Designing a minibinder against Salmonella superoxide dismutase

A proline, the first of two in a surface loop, marks this site on superoxide dismutase [Cu-Zn] 2 from Salmonella typhimurium. Its rigid ring offers a nonpolar surface to our 74-residue minibinder. Every structure here is a prediction, and every effect on binding is judged from computed interface scores rather than measured.

Target sequence: ASEKVEMNLVTAQGVGQSIGTVVIDETEGGLKFTPHLKALPPGEHGFHIHANGSCQPAIKDGKAVAAEAAGGHLDPQNTGKHEGPEGQGHLGDLPVLVVNNDGIASEPVTAPRLKSLDEVKDKALMIHVGGDNMSDQPKPLGGGGMRYACGVIK

Starting binder: MAKKYILLIMKESEDDEEISFINVTADEDNNVEIEYRVGGKKFKKILKGVTKPAIFFKKEYKGYTITFYLLRLN

This is the structural model for those sequences.
Amino acid sequence: ASEKVEMNLVTAQGVGQSIGTVVIDETEGGLKFTPHLKALPPGEHGFHIHANGSCQPAIKDGKAVAAEAAGGHLDPQNTGKHEGPEGQGHLGDLPVLVVNNDGIASEPVTAPRLKSLDEVKDKALMIHVGGDNMSDQPKPLGGGGMRYACGVIK
Amino acid sequence: MAKKYILLIMKESEDDEEISFINVTADEDNNVEIEYRVGGKKFKKILKGVTKPAIFFKKEYKGYTITFYLLRLN
């Protein structure tokens, strides 16, 4: 089975322009995410499934925050921990998204703990500005920081 | 056809001064002019002959660094 997710830039003001798609396929080794994306800063980016299927901003601590309506990382077991795609933390923690020197992401990644598209249906796929060291140390949530692009998984 | 860009601006800390009044213009010779304000002070950056779809530059301001990425959509 396969699902195509449109990825759009997000800001405190709303959902912006598309930067391309991510195709999600069910495979024997887990869900495989194949990006077809542009206009990203080169390097590695935090790449996660978030709990709510919305990319809209929301108010947090009195300020509009990009894609805050998506909530936190998908965590149905309520682990409360950021431990990467093979760890015992958030189920929504994926391998990092790799962006080449032209701002293009095309290298697939596979999340071995996600087995079916049903597990991510009606959730949000998120690309963060920063990277992901797959730990809550030294910074929470792998250090990905602000949300850059987001798509709703239908 | 006209090139469209995203300008991503990264501060070292959330406590660094806000960047505002951002205006990005590009001409037919791929020259990109970026106007912006940091703490109310106006700055301008001109990038000549931009051919790469992803480039960056840095600005030193009051002892900290602001990083700008210019990222092409088309």

That proline is the target's Pro41. All mutations are in the binder, and each design is built from and compared with the template, the best design so far.

Q: Design 1 makes T25S, K59I and R72D. Arg72 grazes target Ala39, while Thr25 and Lys59 have no stable target contact. What follows?

A: A large predicted loss, so the starting template stays. Asp72 still grazes Ala39, and the contacts do not explain the drop. The removal of two positive charges and addition of a negative one may matter.

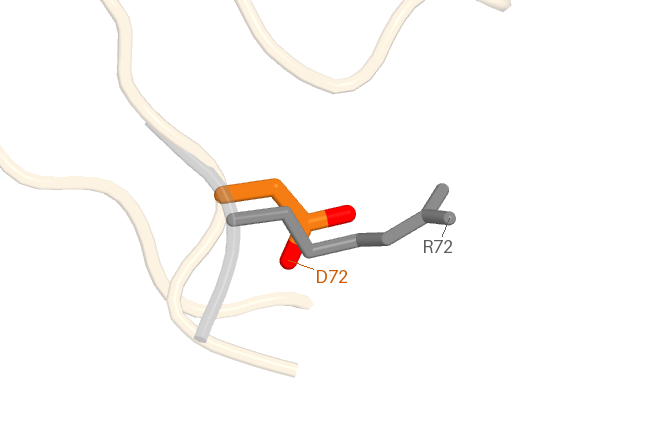
R72D, with the old side chain gray and the new one orange; target residues, blue in close-ups, are too distant to appear here. In every panel, a dashed line is a polar contact in that particular model; a bond that most other predictions lack is treated as absent in the text.

Q: Ile6, on the binder's first strand, rests against target Leu9. What does I6V do alongside F21V and R37L, both outside the interface?

A: Predicted binding is essentially unchanged, and the template is kept. The shorter Val6 only brushes target Leu9 and Tyr148. Binder Lys4 gains a hydrogen bond to target Gln17 and binder Leu8 reaches target Val129, perhaps compensating.

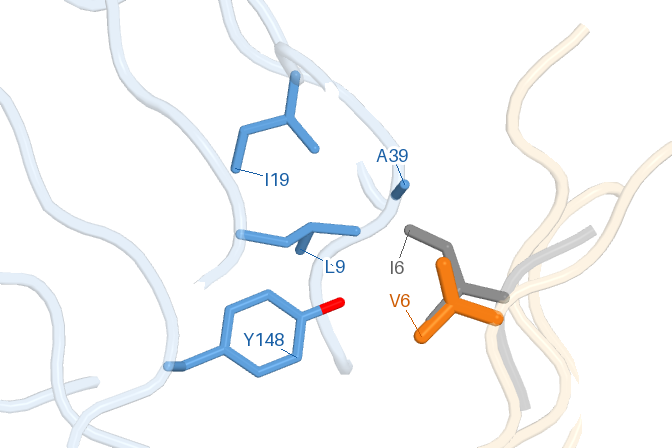
I6V beside target Leu9, Ile19, Ala39 and Tyr148.

Q: Design 3 combines M10L, P53S, L71W and L73D. Met10 touches target Val129, Pro53 meets target Asp102, and Leu71 covers target Ala39, Leu40 and Pro41. Leu73 also touches Ala39 and has a backbone hydrogen bond with target Lys38. How does it fare?

A: The calculation strongly disfavors it, and it is dropped. No reliable binding pose emerges. Tryptophan may crowd the target loop, or aspartate may suit a nonpolar contact poorly, but neither is tested alone.

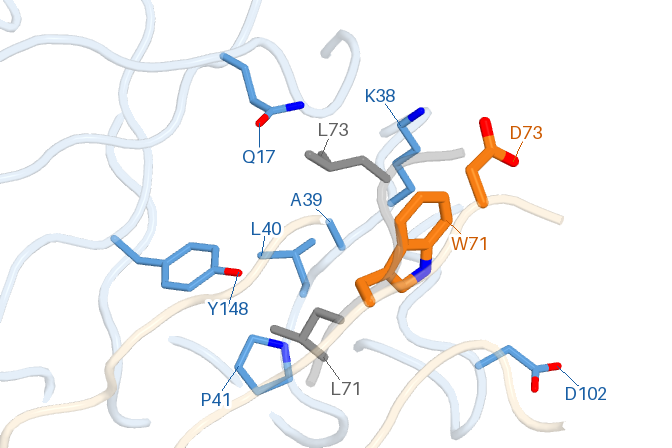
L71W and L73D with target Gln17, Lys38 through Pro41, Asp102 and Tyr148.

Q: Binder Leu8 lies against target Tyr148, and binder Pro53 against target Asp102. What comes of L8V and P53A, with E18L and K58I at noncontacting positions?

A: The design is about level with the template, which stays. Val8 keeps Tyr148 and adds target Pro41, while Ala53 only skims Asp102. These small shifts may cancel.

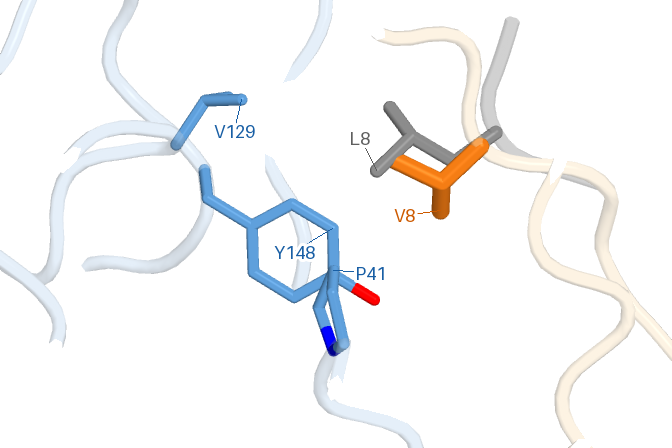
L8V among target Pro41, Val129 and Tyr148.

Q: Design 5 makes Y69I, L71W, R72W and L73M. Tyr69 covers target Pro41 and Pro42, and the other three lie along the target's Lys38 to Pro41 stretch. What is the result?

A: It is far inferior by the score and is discarded. The binder cannot be placed with confidence. L71W is shared with design 3, making it a suspect, though losing the aromatic ring at 69 could also contribute.

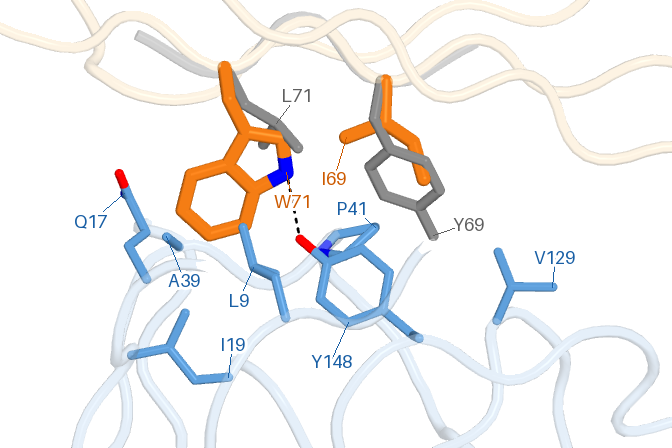
L71W and Y69I, with the old binder overlaid on the new pose, near target residues including Ala39, Pro41 and Tyr148.

Q: Neither Phe21 nor Lys59 of the binder holds a steady contact with the target. What happens with F21V and K59V?

A: Predicted binding is greatly reduced, so the template stands. The valines make no stable contacts either, but binder Ala54 loses target Pro42. Since F21V is tolerated in design 2, K59V is the likelier cause, presumably acting indirectly.

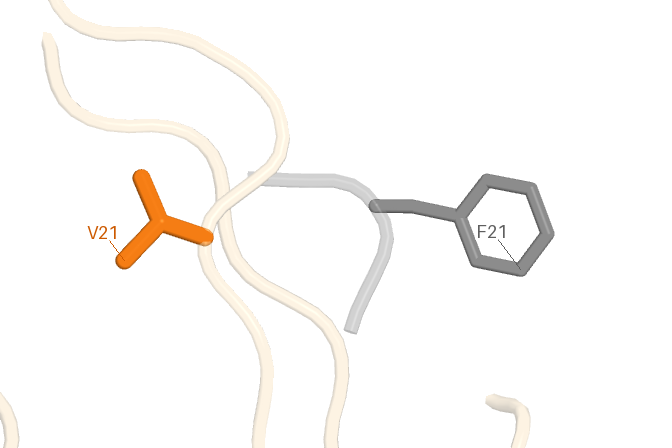
F21V, with the old binder overlaid on the new pose and no target residue in range.

Q: Design 7 pairs L8V with Y69W. Leu8 touches target Tyr148, and Tyr69 sits on the target's proline pair. How does it compare?

A: It is favored by the calculation and becomes the template. Val8 touches target Pro41 as well as Tyr148, and Trp69 covers both prolines. Aromatic faces stack well on proline rings, and tryptophan offers a broader face than tyrosine. L8V brings no net gain in design 4, which points toward Trp69 without isolating it.

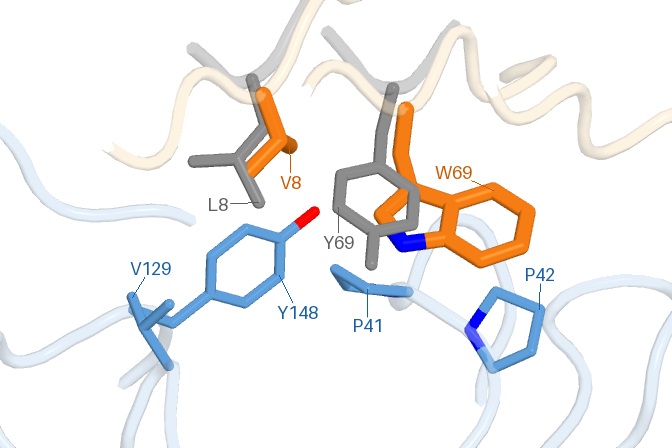
L8V and Y69W against target Pro41, Pro42, Val129 and Tyr148.

Q: What about I6V, I9P, F21V and P53K? Ile6 contacts target Leu9 and Pro53 contacts target Asp102, while Ile9 and Phe21 have no regular target partner.

A: A slight predicted gain carries all four into the template. Val6 keeps Leu9, Pro9 grazes target Val129, and Lys53 only brushes Asp102. Binder Met10 now reaches target Pro41, and binder Glu14 meets target Lys139. The new proline may redirect the loop that follows it, but the credit cannot be assigned.

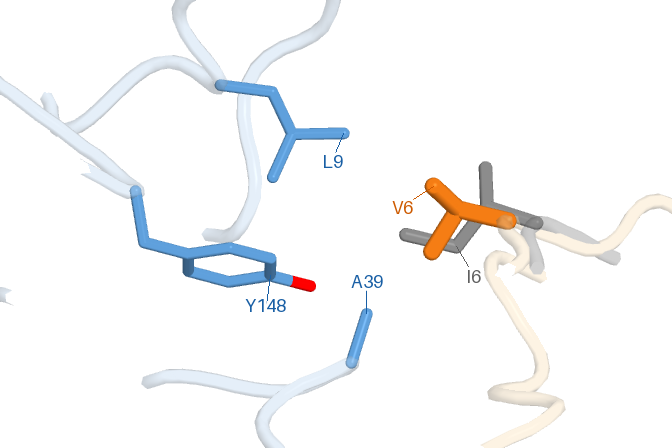
I6V with target Leu9, Ala39 and Tyr148.

Q: Design 9 makes K11N, E17D, S20K and K53G. Only Lys53 touches the target, lightly, at Asp102. Which way does it go?

A: Predicted binding is reduced, and nothing is kept. Asp17 forms a salt bridge with target Lys63, but binder Glu14 loses its packing against target Lys139. Exposed salt bridges often add little, because water already solvates both charges well.

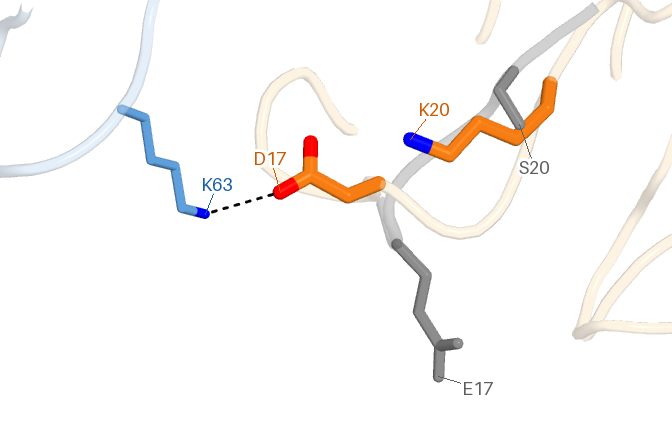
E17D and S20K with target Lys63.

Q: Binder Glu14 lies against target Lys139 and forms a salt bridge with it. What does E14D do together with K59V, outside the interface, and R72N, where arginine skims target Ala39?

A: The set is strongly disfavored and set aside. No dependable pose is found. Aspartate may be too short for the salt bridge, but this design also removes Lys59, as two earlier large losses do.

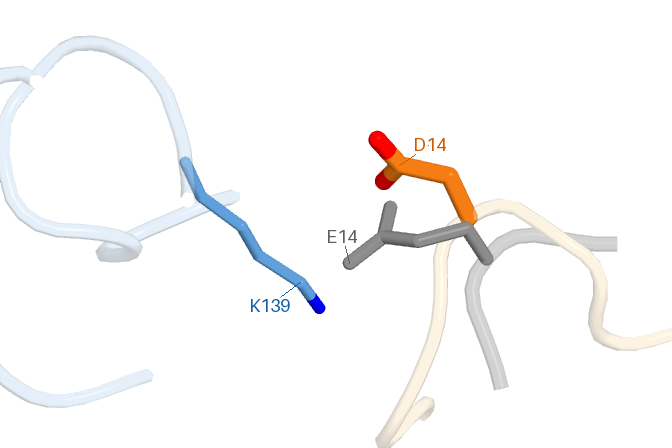
E14D with target Lys139.

Q: Design 11 makes P9I, W69A and L71V. Pro9 brushes target Val129, Trp69 covers both target prolines, and Leu71 spans target Ala39 to Pro41. What is the effect?

A: It is inferior by the score, leaving the template in place. Ile9 and Val71 keep the same partners, but Ala69 loses target Pro42. A methyl group probably cannot replace a broad ring there.

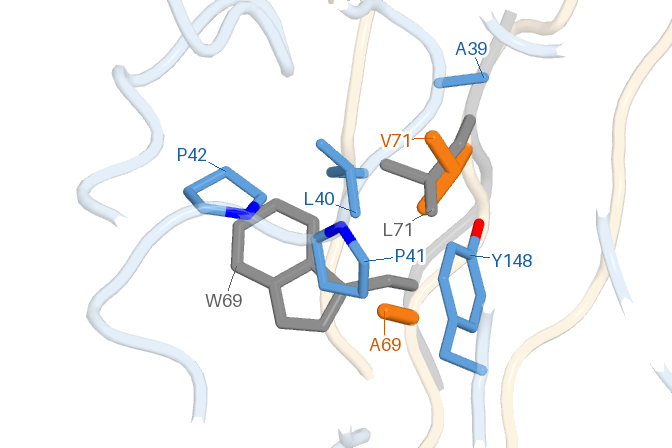
L71V and W69A with target Ala39 through Pro42 and Tyr148.

Q: Binder Glu17 and Glu33 have no lasting target contacts. What do E17D and E33T do?

A: The calculation is roughly indifferent, and the template stays. Neither new residue engages the target, so the Asp17 salt bridge of design 9 does not recur.

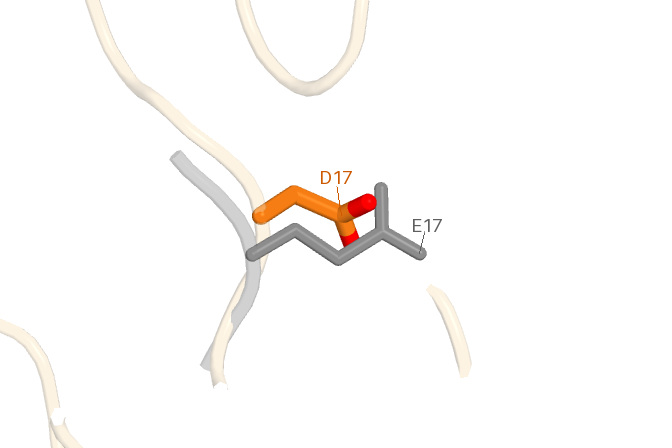
E17D, with no target residue near enough to draw.

Q: Design 13 combines E33T, G39L and I55V, all at positions without steady target contact. How does it rank?

A: It is slightly superior by the score and becomes the template. The new residues stay off the interface, while binder Lys11 gains target Met146 and binder Glu14 loses its packing with target Lys139. A subtle adjustment of the scaffold is possible, but the contacts give no clear cause.

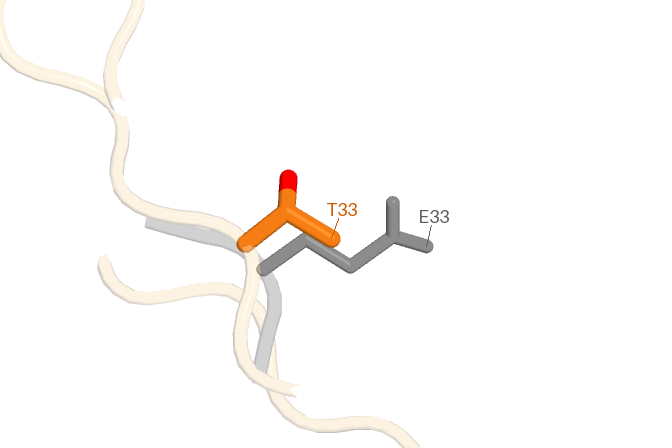
E33T, with no target residue close by.

Q: Binder Val8 touches target Tyr148, and binder Leu71 covers target Ala39, Leu40 and Pro41. What happens with V8W and L71M?

A: The predicted loss is large, and neither is retained. Trp8 reaches target Val129, Met146 and Tyr148, and Met71 keeps leucine's partners, but binder Met10 loses Pro41. Touching more residues need not mean fitting better: tryptophan may wedge the surfaces apart, or flexible methionine may pack less snugly.

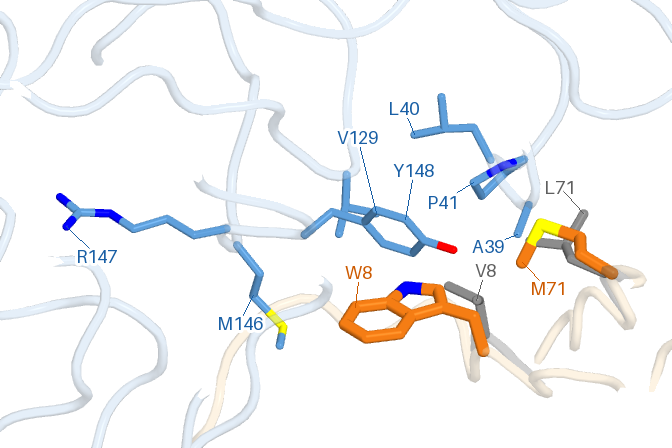
L71M and V8W with target Ala39 through Pro41, Val129 and Met146 through Tyr148.

Q: Design 15 makes M10I, K53N and N74E. Met10 contacts target Pro41 and Val129, Lys53 grazes target Asp102, and Asn74 has no steady partner. What results?

A: Predicted binding is about the same, so the template is retained. Ile10 keeps both contacts, suggesting that another nonpolar side chain can serve. Binder Glu74 and Lys4 hydrogen-bond to target Gln17 and binder Glu14 pairs with target Lys139, while binder Lys11 loses target Met146.

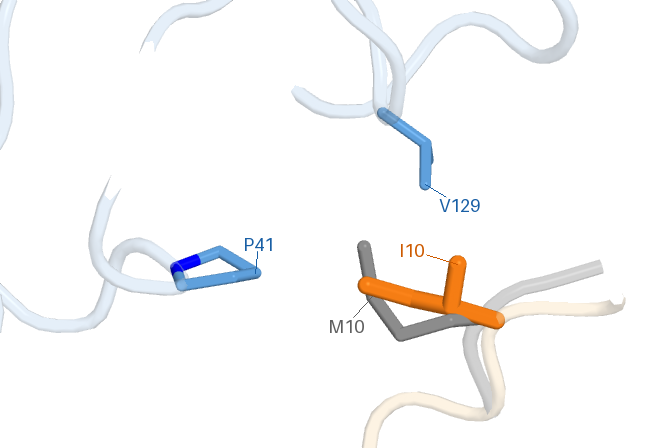
M10I beside target Pro41 and Val129.

Q: V8L and W69Y restore two starting residues, where Val8 meets target Tyr148 and Trp69 covers the target prolines. What does the calculation say?

A: It disfavors the reversal, so Val8 and Trp69 stay. Leu8 touches target Pro41, Val129 and Tyr148, and Tyr69 still meets both prolines, but binder Met10, Lys11 and Ala54 each lose a contact as others form elsewhere. As in design 7, valine with tryptophan appears to seat the binder better.

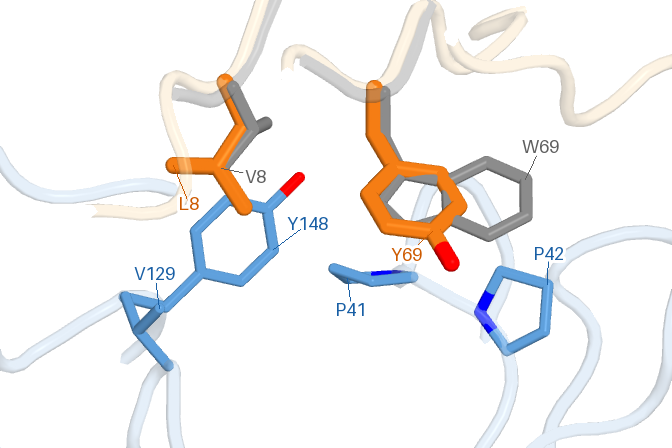
V8L and W69Y with target Pro41, Pro42, Val129 and Tyr148.

Q: Design 17 makes K11V, S13V, W69L and L73T. Lys11 rests on target Met146, which Ser13 brushes; Trp69 covers the target prolines, and Leu73 has its backbone hydrogen bond with target Lys38. What is the outcome?

A: Predicted binding is sharply reduced, and the design is dropped. Its pose is too uncertain to interpret. Losing the aromatic ring at 69 is a plausible contributor, consistent with designs 5 and 11.

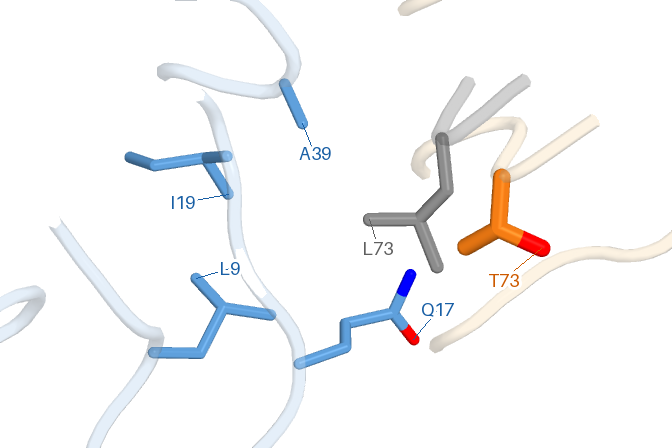
L73T with target Leu9, Gln17, Ile19 and Ala39.

The best overall is design 13, carrying I6V, L8V, I9P, F21V, E33T, G39L, P53K, I55V and Y69W. It is far superior to the start by the score, and its interface is predicted with moderate confidence.

Final binder: MAKKYVLVPMKESEDDEEISVINVTADEDNNVTIEYRVLGKKFKKILKGVTKKAVFFKKEYKGYTITFWLLRLN

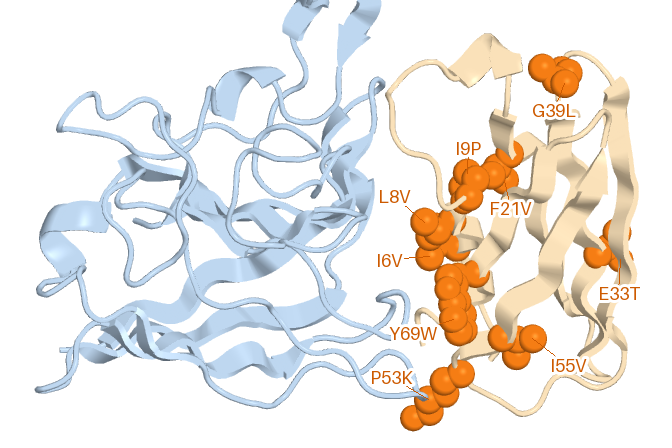
The final complex, with the target pale blue, the binder pale orange and the mutated side chains as orange spheres.

The predictions favor a binder that covers the target's proline loop with nonpolar side chains. That means an aromatic residue at 69, preferably tryptophan paired with valine at 8, over target Pro41 and Pro42, and leucine at 71 along target Ala39 to Pro41. Binder Val6 and Val8 meet target Leu9 and Tyr148, and methionine or isoleucine at 10 spans target Pro41 and Val129. Binder Ala54, never varied, touches target Pro42 and Asp102, and binder Leu73 holds the backbone hydrogen bond with target Lys38. At the rim, binder Lys11 meets target Met146 and binder Glu12 pairs with target Lys139, though extra polar contacts bring no consistent predicted gain.

The predictions disfavor designs that put tryptophan at 8 or 71, remove the aromatic ring at 69, replace Leu73, or exchange Lys59 for a branched nonpolar residue, even though it has no steady target contact. Each of these cautions comes from mutations made in combination.